Q: The target is an HTH araC/xylS-type domain-containing protein from Hyphomicrobiales, and its sequence is MSLRSFTRHFKKKTGTTFTQRLLNHRLAAAQRLLETSSCSIEQVADLAGFGSTVSLRQHFTRAFSISPASYRRQFKSSPISEAA
The starting binder is an antibody Fv, heavy chain (VH) and light chain (VL): VH: QVQLVQSGAEVKKPGSSVKVSCKASGGTFDNYVIGWVRQAPGQGLEWVGSVNVLFRFRNYARKFQGRVTITADKSSNIAYMELTSLRFEDTAVYYCARTEVKPPGTDSDSEGEDGEVWGQGTTVTVSS VL: QSALTQPPSASGSPGQSVTISCTGTYNDIGENDWVSWYQQHAGKVPKLMIFETSKRPSGVPDRFSGSKSGNTASLTVSGLQAEDEADYYCSSFDLGINEYVFGGGTKLTVL

In silico complex, binder last:
């Protein structure tokens, strides 16, 4: 089974690609670190598995419509609130 | 194949509220961003805000902050936009759009078709 | 006032090329590659023609192309056809205010 064929079957069964599920896992880890730690943005990128701050910023901003630094600033300046 | 079907036109008085719904048919909101864009008569497009359903995070244009709430209900596949303290300038067509957040270097088979789907629009008229 | 500046109109003859500009700032166009272009025929919903500055969704003809230089993005429509007559909007994400922003729109007329 080719990678493309596997990806298509996986998406059909789960509603997402394997690559998308891995990205979602990394974004969830970054979100948690931004909310619960004082790690630098560089440390967040490394610990969440993005490999660089550029990669973290790009993916996080696409998903959240806010930069990681701004997310942390917004989160910490407000009491923990219900998102979405 | 996915369709977004929005609630019907509304006529509202200034100071009241409106809640527009957007239902996904033939798909889900999981792993997507649901955005709301409006267009006043004879005017351009204007972003109102969005919600990421998976991460339960919302972001609104500062212009609407404090007056807008965007939500999504996974179990019913319905997203909502509620706008309060309506003004005459809120008269517009309100669109919902579903956008997939894709990893870099993604398979081209999914980029265009799964990337963005728009609802038909909901006309909201604010009139006294 | 639109955050991104587009010419209010553009025109070209069938078979020719037209380029529509979209000028912003470093925070919205210069720094990132999230420029999108939307086509809207009268009375219709907007249709995504370009995303991530230069990528085409499936089903959009390759005569539609996008690029940017500095703080200006461009949509080029080559081989102009009558059906291309529509309003065109650019959009991007403004990293300074964390909002999606749109241009004011360009009415493209096919002569």
């Amino acid at each position: 089974m080719s990678l493309r064929s596997f990806t298509r079957h996986f998406k059909k069964k789960t509603g997402t690609t394997f690559t998308q599920r891995l990205l979602n896992h990394r974004l969830a880890a970054a979100q948690r670190l931004l909310e619960t730690s004082s790690c630098s943005i560089e440390q967040v990128a490394d610990l969440a598995g993005f490999g660089s701050t550029v990669s973290l910023r790009q993916h996080f901003t696409r998903a959240f419509s806010i930069s990681p630094a701004s997310y942390r600033r917004q989160f910490k300046s407000s009491p923990i609130s219900e998102a979405a | 194949q996915v369709q977004l079907v929005q609630s019907g036109a509304e006529v509202k008085k200034p100071g009241s509220s409106v809640k527009v719904s957007c239902k996904a048919s033939g798909g889900t909101f999981d792993n997507y961003v649901i955005g709301w864009v409006r267009q006043a008569p004879g005017q351009g497009l204007e972003w109102v805000g969005s919600v990421n359903v998976l991460f339960r995070f919302r972001n609104y244009a500062r212009k609407f902050q404090g007056r807008v709430t965007i939500t999504a209900d996974k179990s019913s596949n319905i997203a909502y936009m509620e706008l309060t303290s309506l003004r005459f300038e809120d008269t517009a067509v309100y669109y919902c759009a579903r956008t997939e957040v894709k990893p870099p270097g993604t398979d081209s088979d999914s980029e265009g078709e799964d990337g963005e789907v728009w609802g038909q629009g909901t006309t909201v008229t604010v009139s006294s | 006032q639109s955050a991104l500046t587009q010419p209010p109109s553009a025109s070209g003859s069938p078979g020719q090329s037209v380029t529509i500009s979209c000028t912003g700032t470093y925070n919205d166009i210069g720094e990132n590659d999230w420029v999108s272009w939307y086509q809207q025929h009268a009375g219709k919903v907007p249709k995504l023609m370009i995303f991530e500055t230069s990528k085409r969704p499936s089903g959009v003809p390759d005569r539609f192309s996008g690029s940017k230089s500095g703080n200006t993005a461009s949509l080029t429509v080559s081989g102009l056809q009558a059906e291309d007559e529509a309003d065109y909007y650019c959009s991007s994400f403004d990293l300074g205010i964390n909002e999606y922003v749109f241009g004011g729109g360009t009415k493209l007329t096919v002569l």
Which part of the target is the binder aimed at?

A: The modelled site combines helix residues, among them K11, L23, N24, R57, T61 and F64, with loop residues G15, T16 and S65 to S67. It mixes greasy patches, polar groups and positive charge. Domains of this family typically bind DNA. Binder residues are numbered sequentially along each chain. Every structure and every verdict here is computed: the calls on binding reflect how good an interface looks in prediction, and no experiment stands behind them.

Q: Suppose the working design, here the starting one, acquires heavy N31->L in CDR-H1 and heavy F57->L in CDR-H2. Which direction would binding move?

A: The starting design has no reliable modelled placement on the target, so neither old residue can be assigned a contact. Downward, most likely: the mutant is predicted to bind worse, and the working design stays as it is. The new leucines cannot be placed reliably either, so the contacts don't explain the drop. One possibility is that leucine lacks the polar group of N31 and the aromatic ring of F57.

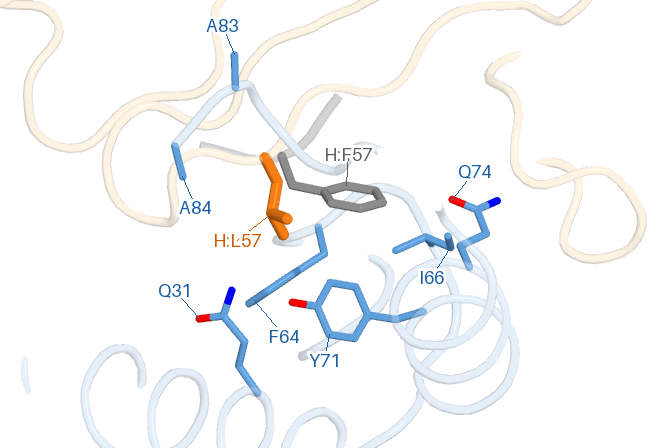
Heavy F57->L, old side chain gray and new one orange, with target residues Q31, F64, I66 and Y71 among those in blue. Dashes in these pictures mark polar contacts in a single prediction; the text goes by what most predictions agree on, which may be fewer bonds.

Q: Heavy K102->L and heavy E111->Q in CDR-H3, with light Y100->W in CDR-L3: good idea or bad idea for binding?

A: The old residues again have no dependable contacts to compare. Good idea, by prediction: binding improves, and all three substitutions are carried forward. Now L102 hydrogen-bonds to target H59 through its backbone, Q111 to R62 and light W100 to S65. Swapping K102 for leucine also removes a positive charge facing a target rich in arginine and lysine, which may help. The three arrive together, so none earns the credit alone.

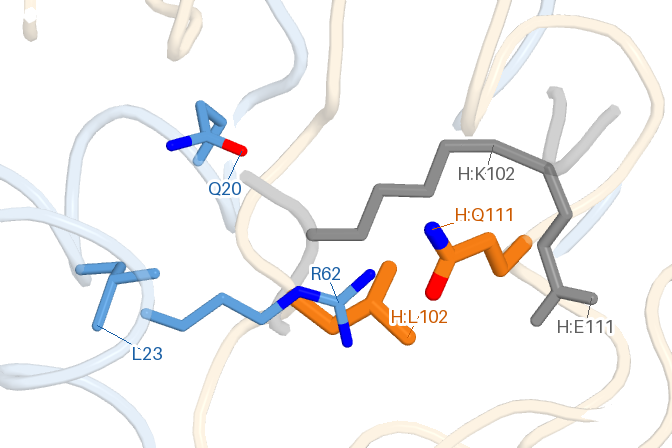
Heavy K102->L and E111->Q, with target residues Q20, L23 and R62.

Q: Next come heavy Y32->H in CDR-H1, and heavy V101->I and D107->G in CDR-H3. Is this binder a worse binder than the working design?

A: Y32 only grazes target K11, and D107 only grazes R4. V101 does more, resting against L23 and A63 with a backbone hydrogen bond to Q20. No, the mutant is predicted to bind about the same, and the working design is kept. H32 and G107 have no lasting contact, and I101 keeps only A63. Heavy D109 loses its salt bridge with R4, while light E31 gains one with R57. That exchange of charge pairs may be why little changes overall.

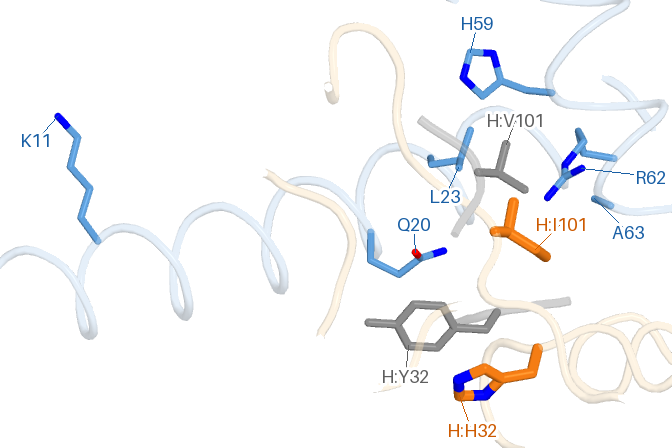
Heavy Y32->H and V101->I, with target residues K11, Q20, L23, H59, R62 and A63.

Q: What is the expected affinity change for the mutant with heavy D107->G and light N98->D, the latter in CDR-L3?

A: D107 makes only slight contact with target R4. N98 is busier: it lies against I66, and its side chain hydrogen-bonds to the backbone of S67 and to S70. A decrease is expected, so neither substitution is kept. The mutant has no reliable placement at either position. D107->G also sits in the previous mutant, which holds level, so suspicion falls on N98->D. The likely reason is that a charged aspartate cannot replace the neutral amide of asparagine, though the pair is not separated.

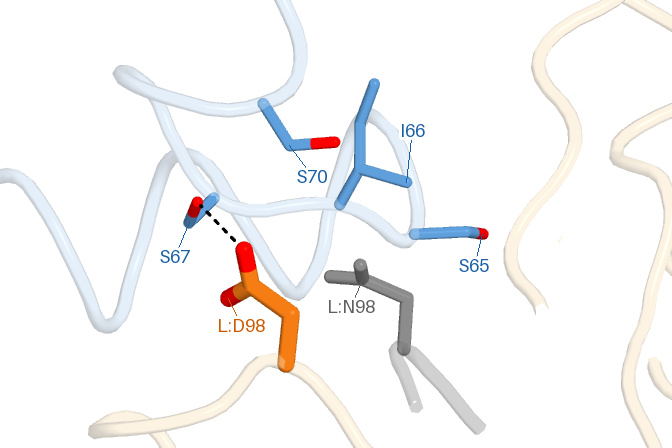
Light N98->D, with target residues S65, I66, S67 and S70.

Q: Light W34->T in CDR-L1 and light L95->Y in CDR-L3 come next. Is predicted binding better or worse with them?

A: W34 sits against target Q58 and T61, while L95 just brushes S67. Better, and by a large margin in the predictions; both substitutions join the working design. T34 gives up its contacts, but Y95 now covers R57, T61 and S67 and hydrogen-bonds to T61. Heavy N31 also settles against T16. Tyrosine probably suits this spot because it offers both an aromatic face and a polar hydroxyl, though the W34 change could contribute too.

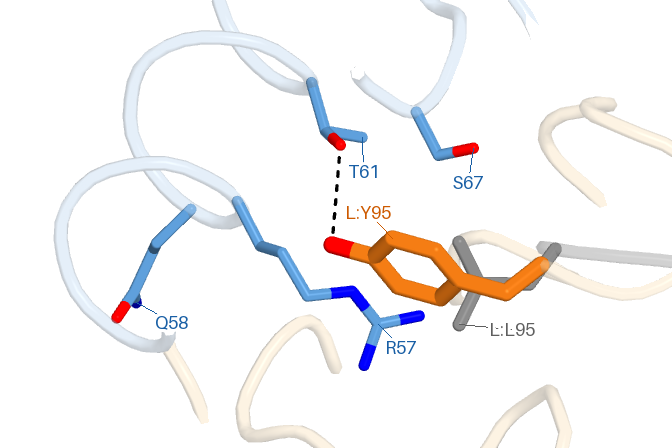
Light L95->Y, with target residues R57, Q58, T61 and S67.

Q: If the working design took on heavy S108->E and heavy Q111->D, both in CDR-H3, where would binding go?

A: S108 has a marginal contact with target R4, and Q111 now has none that lasts. Probably nowhere: predicted binding stays flat, and the working design is unchanged. E108 finds no stable partner and D111 only skims R8. Nearby, V101 and L102 gain backbone hydrogen bonds to R62, and L102 also meets L23. Added negative charge should suit this basic surface, but without firm contacts it seems to buy little here.

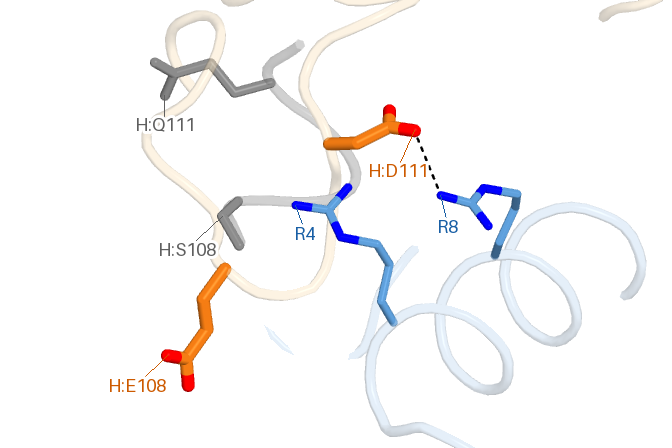
Heavy S108->E and Q111->D, the old binder laid onto the new pose, with target residues R4 and R8.

Q: Heavy L54->F in CDR-H2 plus light F93->L in CDR-L3: good or bad for binding?

A: L54 rests on target N24, and F93 covers T61, S65 and I66. A bad idea, it seems: binding is predicted to fall sharply, and both substitutions are dropped. F54 still meets N24, but L93 keeps only T61. Light D33 loses its backbone hydrogen bond to Q58, while heavy N59 now sits against S65. Leucine has no aromatic ring to spread over that patch, a plausible part of the loss, although L54->F could share the blame.

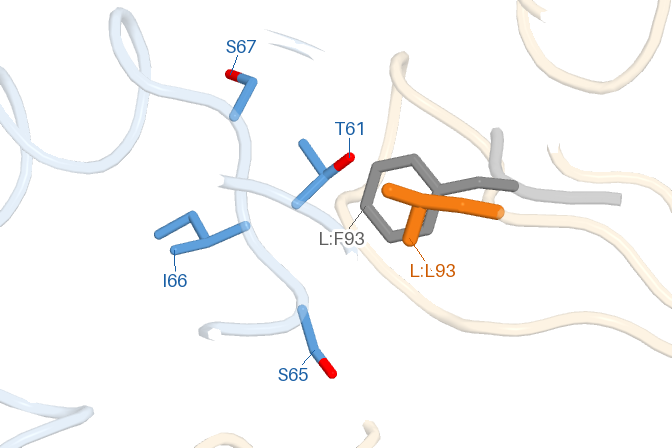
Light F93->L, with target residues T61, S65, I66 and S67.

Q: Is the binder a worse one once heavy N59->D in CDR-H2 and light Y95->T are in place?

A: N59's side chain hydrogen-bonds to the backbone of target S65. Y95 spans R57, T61 and S67, with a hydrogen bond to T61. Yes, it is predicted to bind far worse, and the working design stands. Neither new residue can be placed with confidence. Threonine keeps a hydroxyl but loses the ring, which probably leaves much of the Y95 contact unfilled. The new charge at D59 may hurt as well, and this mutant cannot divide the two effects.

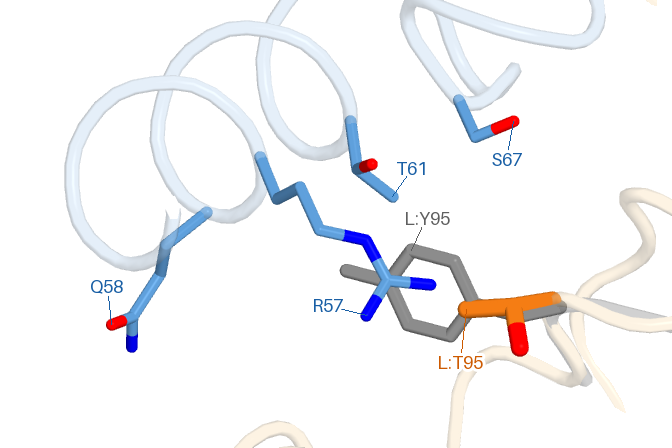
Light Y95->T, laid onto the earlier design's pose, with target residues R57, Q58, T61 and S67.

Q: What affinity change is expected for heavy N31->R with heavy Y32->V, neighbours in CDR-H1?

A: N31 sits against target T16 and hydrogen-bonds to N24; Y32 has a faint contact with K11. A large decrease is predicted, and neither substitution is adopted. R31 ends up close to target R21, and V32 touches nothing lastingly. Heavy S50 gains a hydrogen bond to S65, but heavy E100 loses its backbone bond to R62 and light E52 its bond to Q58. Repulsion between the two arginines is the likeliest problem.

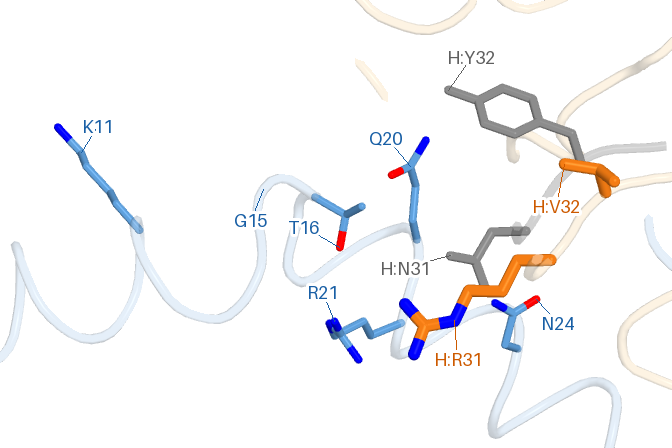
Heavy N31->R and Y32->V, with target residues K11, T16, Q20, R21 and N24 among those drawn.

Q: Would heavy S108->G and D109->G, side by side in CDR-H3, make the binder better or worse?

A: S108 scarcely meets target R4, while D109 lies against R4 and forms a salt bridge with it. Neither: predicted binding should be similar, and the working design carries on. G109 makes no lasting contact, but G108 gains a backbone hydrogen bond to T17. V101 bonds to R62 through its backbone, L102 reaches L23 and P103 reaches R62. These replacements may offset the lost charge pair, so the R4 salt bridge looks dispensable.

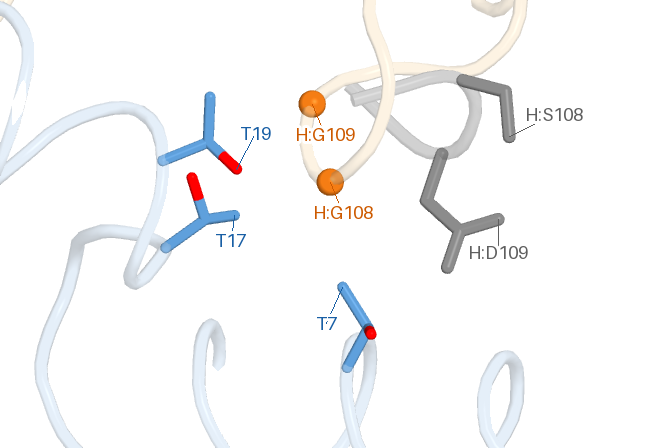
Heavy S108->G and D109->G, the old binder laid onto the new pose, with target residues T7, T17 and T19.

Q: Picture the working design with heavy R56->D in CDR-H2 and heavy S108->E in CDR-H3. Which way does binding move?

A: R56 has no stable target contact, and S108 has only a slight one with R4. Upward, most likely: the mutant is predicted to bind more tightly, and both substitutions are carried forward. Yet D56 still touches nothing lasting and E108 still only grazes R4. Elsewhere, S50 gains a hydrogen bond to S65, and N52 shifts from A63 to F64. The direct contacts don't explain the gain; a more negative binder facing a basic target might. S108->E is flat when paired with Q111->D, so its own share is unclear.

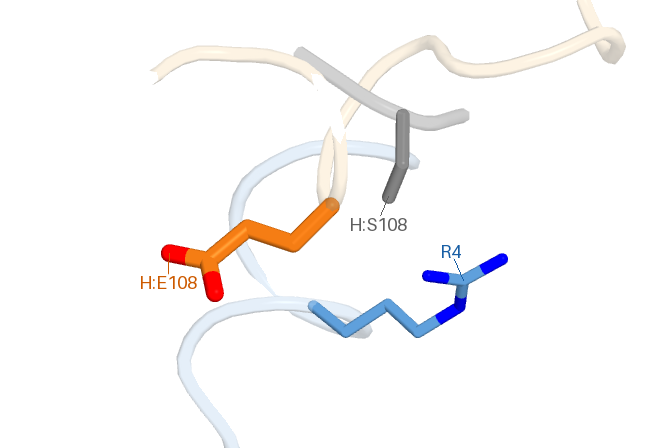
Heavy S108->E, with target residue R4.

Q: Heavy N31->R again, now with light W100->H: a good idea or a bad one?

A: N31's side chain hydrogen-bonds to the backbone of target G15 and rests on T16, while W100 hydrogen-bonds to S65. Bad: predicted binding drops heavily, and the working design is retained. R31 keeps T16 but not the bond to G15, and H100 hardly reaches S65. The likely reason is that both positions lose a polar link. Arginine at 31 now features in two heavy losses, each time with a partner.

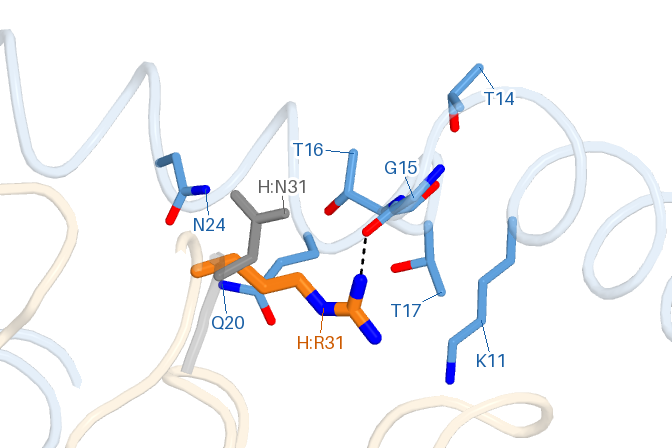
Heavy N31->R, with target residues K11, G15, T16, Q20 and N24 among those drawn.

Q: Does the binder become a worse one after light Y95->N and light N98->Y?

A: Y95 covers target R57, T61 and S67 and hydrogen-bonds to T61. N98 sits on I66 and bonds to S70 and the backbone of S67. Yes, much worse by prediction, so the working design keeps both old residues. Neither replacement has a trustworthy placement. Asparagine is probably too small to do tyrosine's job at 95, while tyrosine is bulky where a compact amide fits at 98. Their separate costs remain unknown.

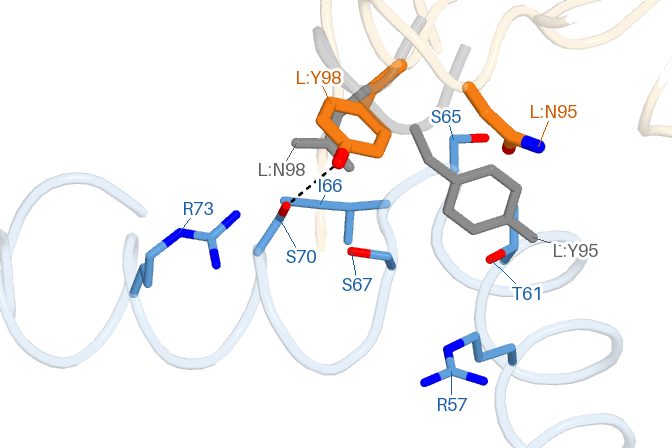
Light Y95->N and N98->Y, with target residues R57, T61, I66, S67 and S70 among those drawn.

Q: What is the expected change for heavy E100->L in CDR-H3 with light F93->D?

A: E100 lightly touches target Q20 and R62, whereas F93 covers T61, S65 and I66. A steep decrease is predicted, and the mutant is set aside. Neither L100 nor D93 can be placed reliably. A charged aspartate is a poor substitute for an aromatic ring beside I66, which is the simplest explanation, though losing the negative charge of E100 may add to it.

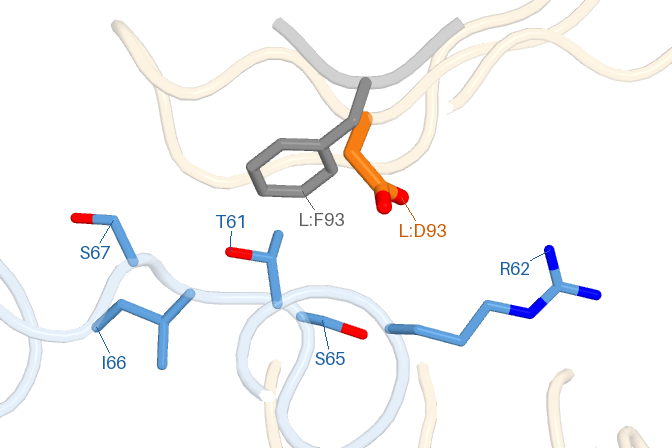
Light F93->D, with target residues T61, R62, S65, I66 and S67.

Q: Would binding be better or worse after heavy S50->Y and heavy L54->F, both in CDR-H2?

A: S50 hydrogen-bonds to target S65, and L54 rests on N24. Worse, by a lot in the predictions, so neither enters the working design. Y50 hardly contacts S65, and F54 still meets N24. N59 gains contact with S65, but N52 loses F64. Extra bulk at 50 probably disturbs a spot where a small hydroxyl fits. L54->F is also present in an earlier heavy loss, again not alone.

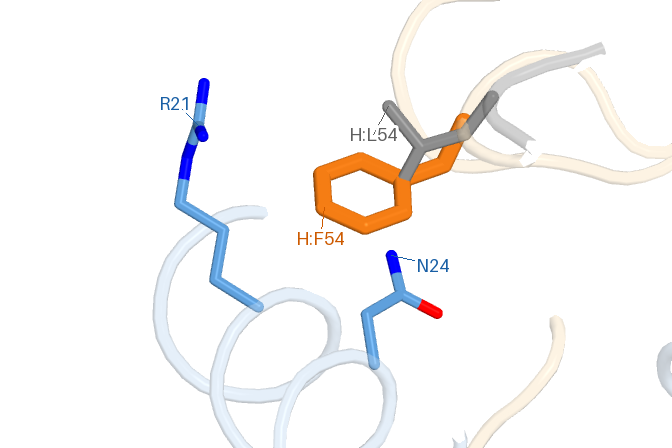
Heavy L54->F, with target residues R21 and N24.

Q: If heavy Y32->L and light D33->N, one in each CDR1, enter the working design, where does binding head?

A: Y32 hydrogen-bonds to target K11, and D33 bonds to Q58 through its backbone. Nowhere much: binding is predicted to hold steady, and the working design is left alone. Both new residues lack lasting contacts, and S50 loses its bond to S65, while heavy T28 now touches G15. The Y32 bond to K11 therefore looks expendable, though the contacts don't show what makes up for it.

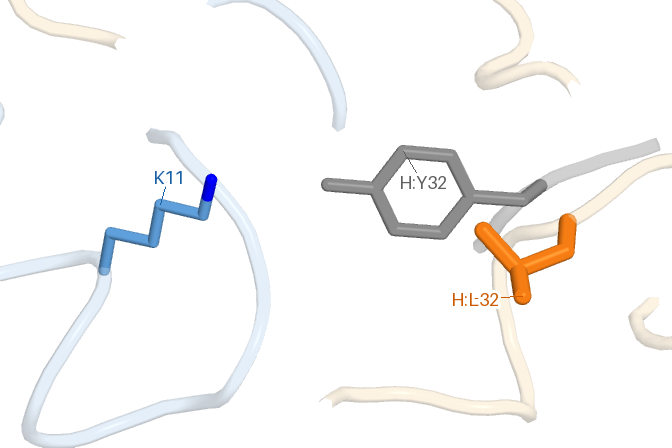
Heavy Y32->L, with target residue K11.

Q: And heavy F57->Y with light F93->L, good or bad?

A: F57 lies against target F64, I66 and Y71; F93 covers T61, S65 and I66. Bad, with a large predicted drop, and the working design holds. Y57 keeps all three neighbours, but L93 loses I66. N31 trades T16 for a hydrogen bond to N24, and S50 loses S65, while N59 gains contact with S65 and L102 a backbone bond to H59. The missing ring at 93 is again a likely factor, though an added hydroxyl at 57 could also hurt among greasy neighbours.

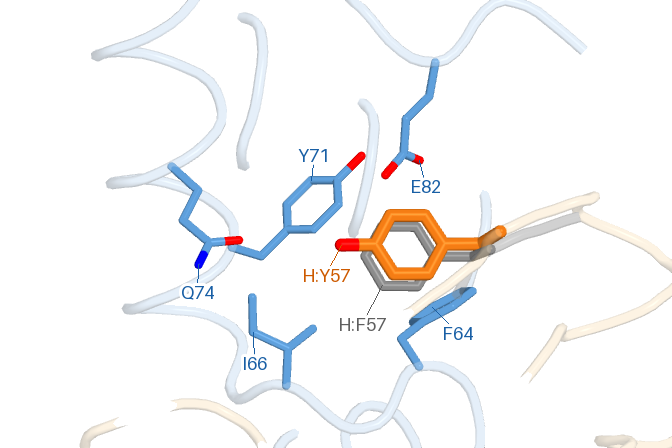
Heavy F57->Y, with target residues F64, I66, Y71 and Q74 among those drawn.

Q: Which design stands as the overall best?

A: The one carrying heavy K102->L, E111->Q, R56->D and S108->E, with light Y100->W, W34->T and L95->Y. It is predicted to bind far better than the start, through a confidently modelled interface: VH: QVQLVQSGAEVKKPGSSVKVSCKASGGTFDNYVIGWVRQAPGQGLEWVGSVNVLFDFRNYARKFQGRVTITADKSSNIAYMELTSLRFEDTAVYYCARTEVLPPGTDEDSQGEDGEVWGQGTTVTVSS VL: QSALTQPPSASGSPGQSVTISCTGTYNDIGENDTVSWYQQHAGKVPKLMIFETSKRPSGVPDRFSGSKSGNTASLTVSGLQAEDEADYYCSSFDYGINEWVFGGGTKLTVL

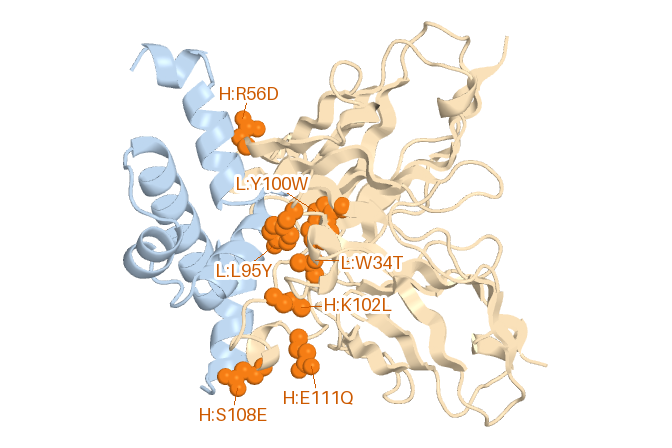
The whole final complex, target pale blue and binder pale orange, with side chains that differ from the start as orange spheres.

Q: So what does this target want from a binder?

A: The predictions favor an aromatic anchor in CDR-L3. Keep phenylalanine at light 93 over T61, S65 and I66, since every mutant with leucine or aspartate there falls sharply, though always with a partner change. Keep tyrosine at light 95, where a ring and a hydroxyl work together and threonine or asparagine accompany heavy losses. Light N98 favors a compact, neutral amide, and light W100 suits S65 better than histidine appears to.

On the heavy chain, F55 and F57 fill the greasy ground around F64; F55 is never varied, and the changes at F57 always come with others. Small polar residues suit S50, N52 and N59 near S65 and F64. At N31 a neutral polar side chain looks best, and arginine, which can land beside R21, is the thing to avoid. Leave L54 alone, with the caution that phenylalanine there is never tried by itself.

Heavy Y32 and the tip of CDR-H3 seem to tolerate more change. Negative charge around the basic surface may help, but its benefit is not isolated. Above all, the predictions favor protecting the aromatic and small polar contacts first, and not putting charge or bulk where they already fit.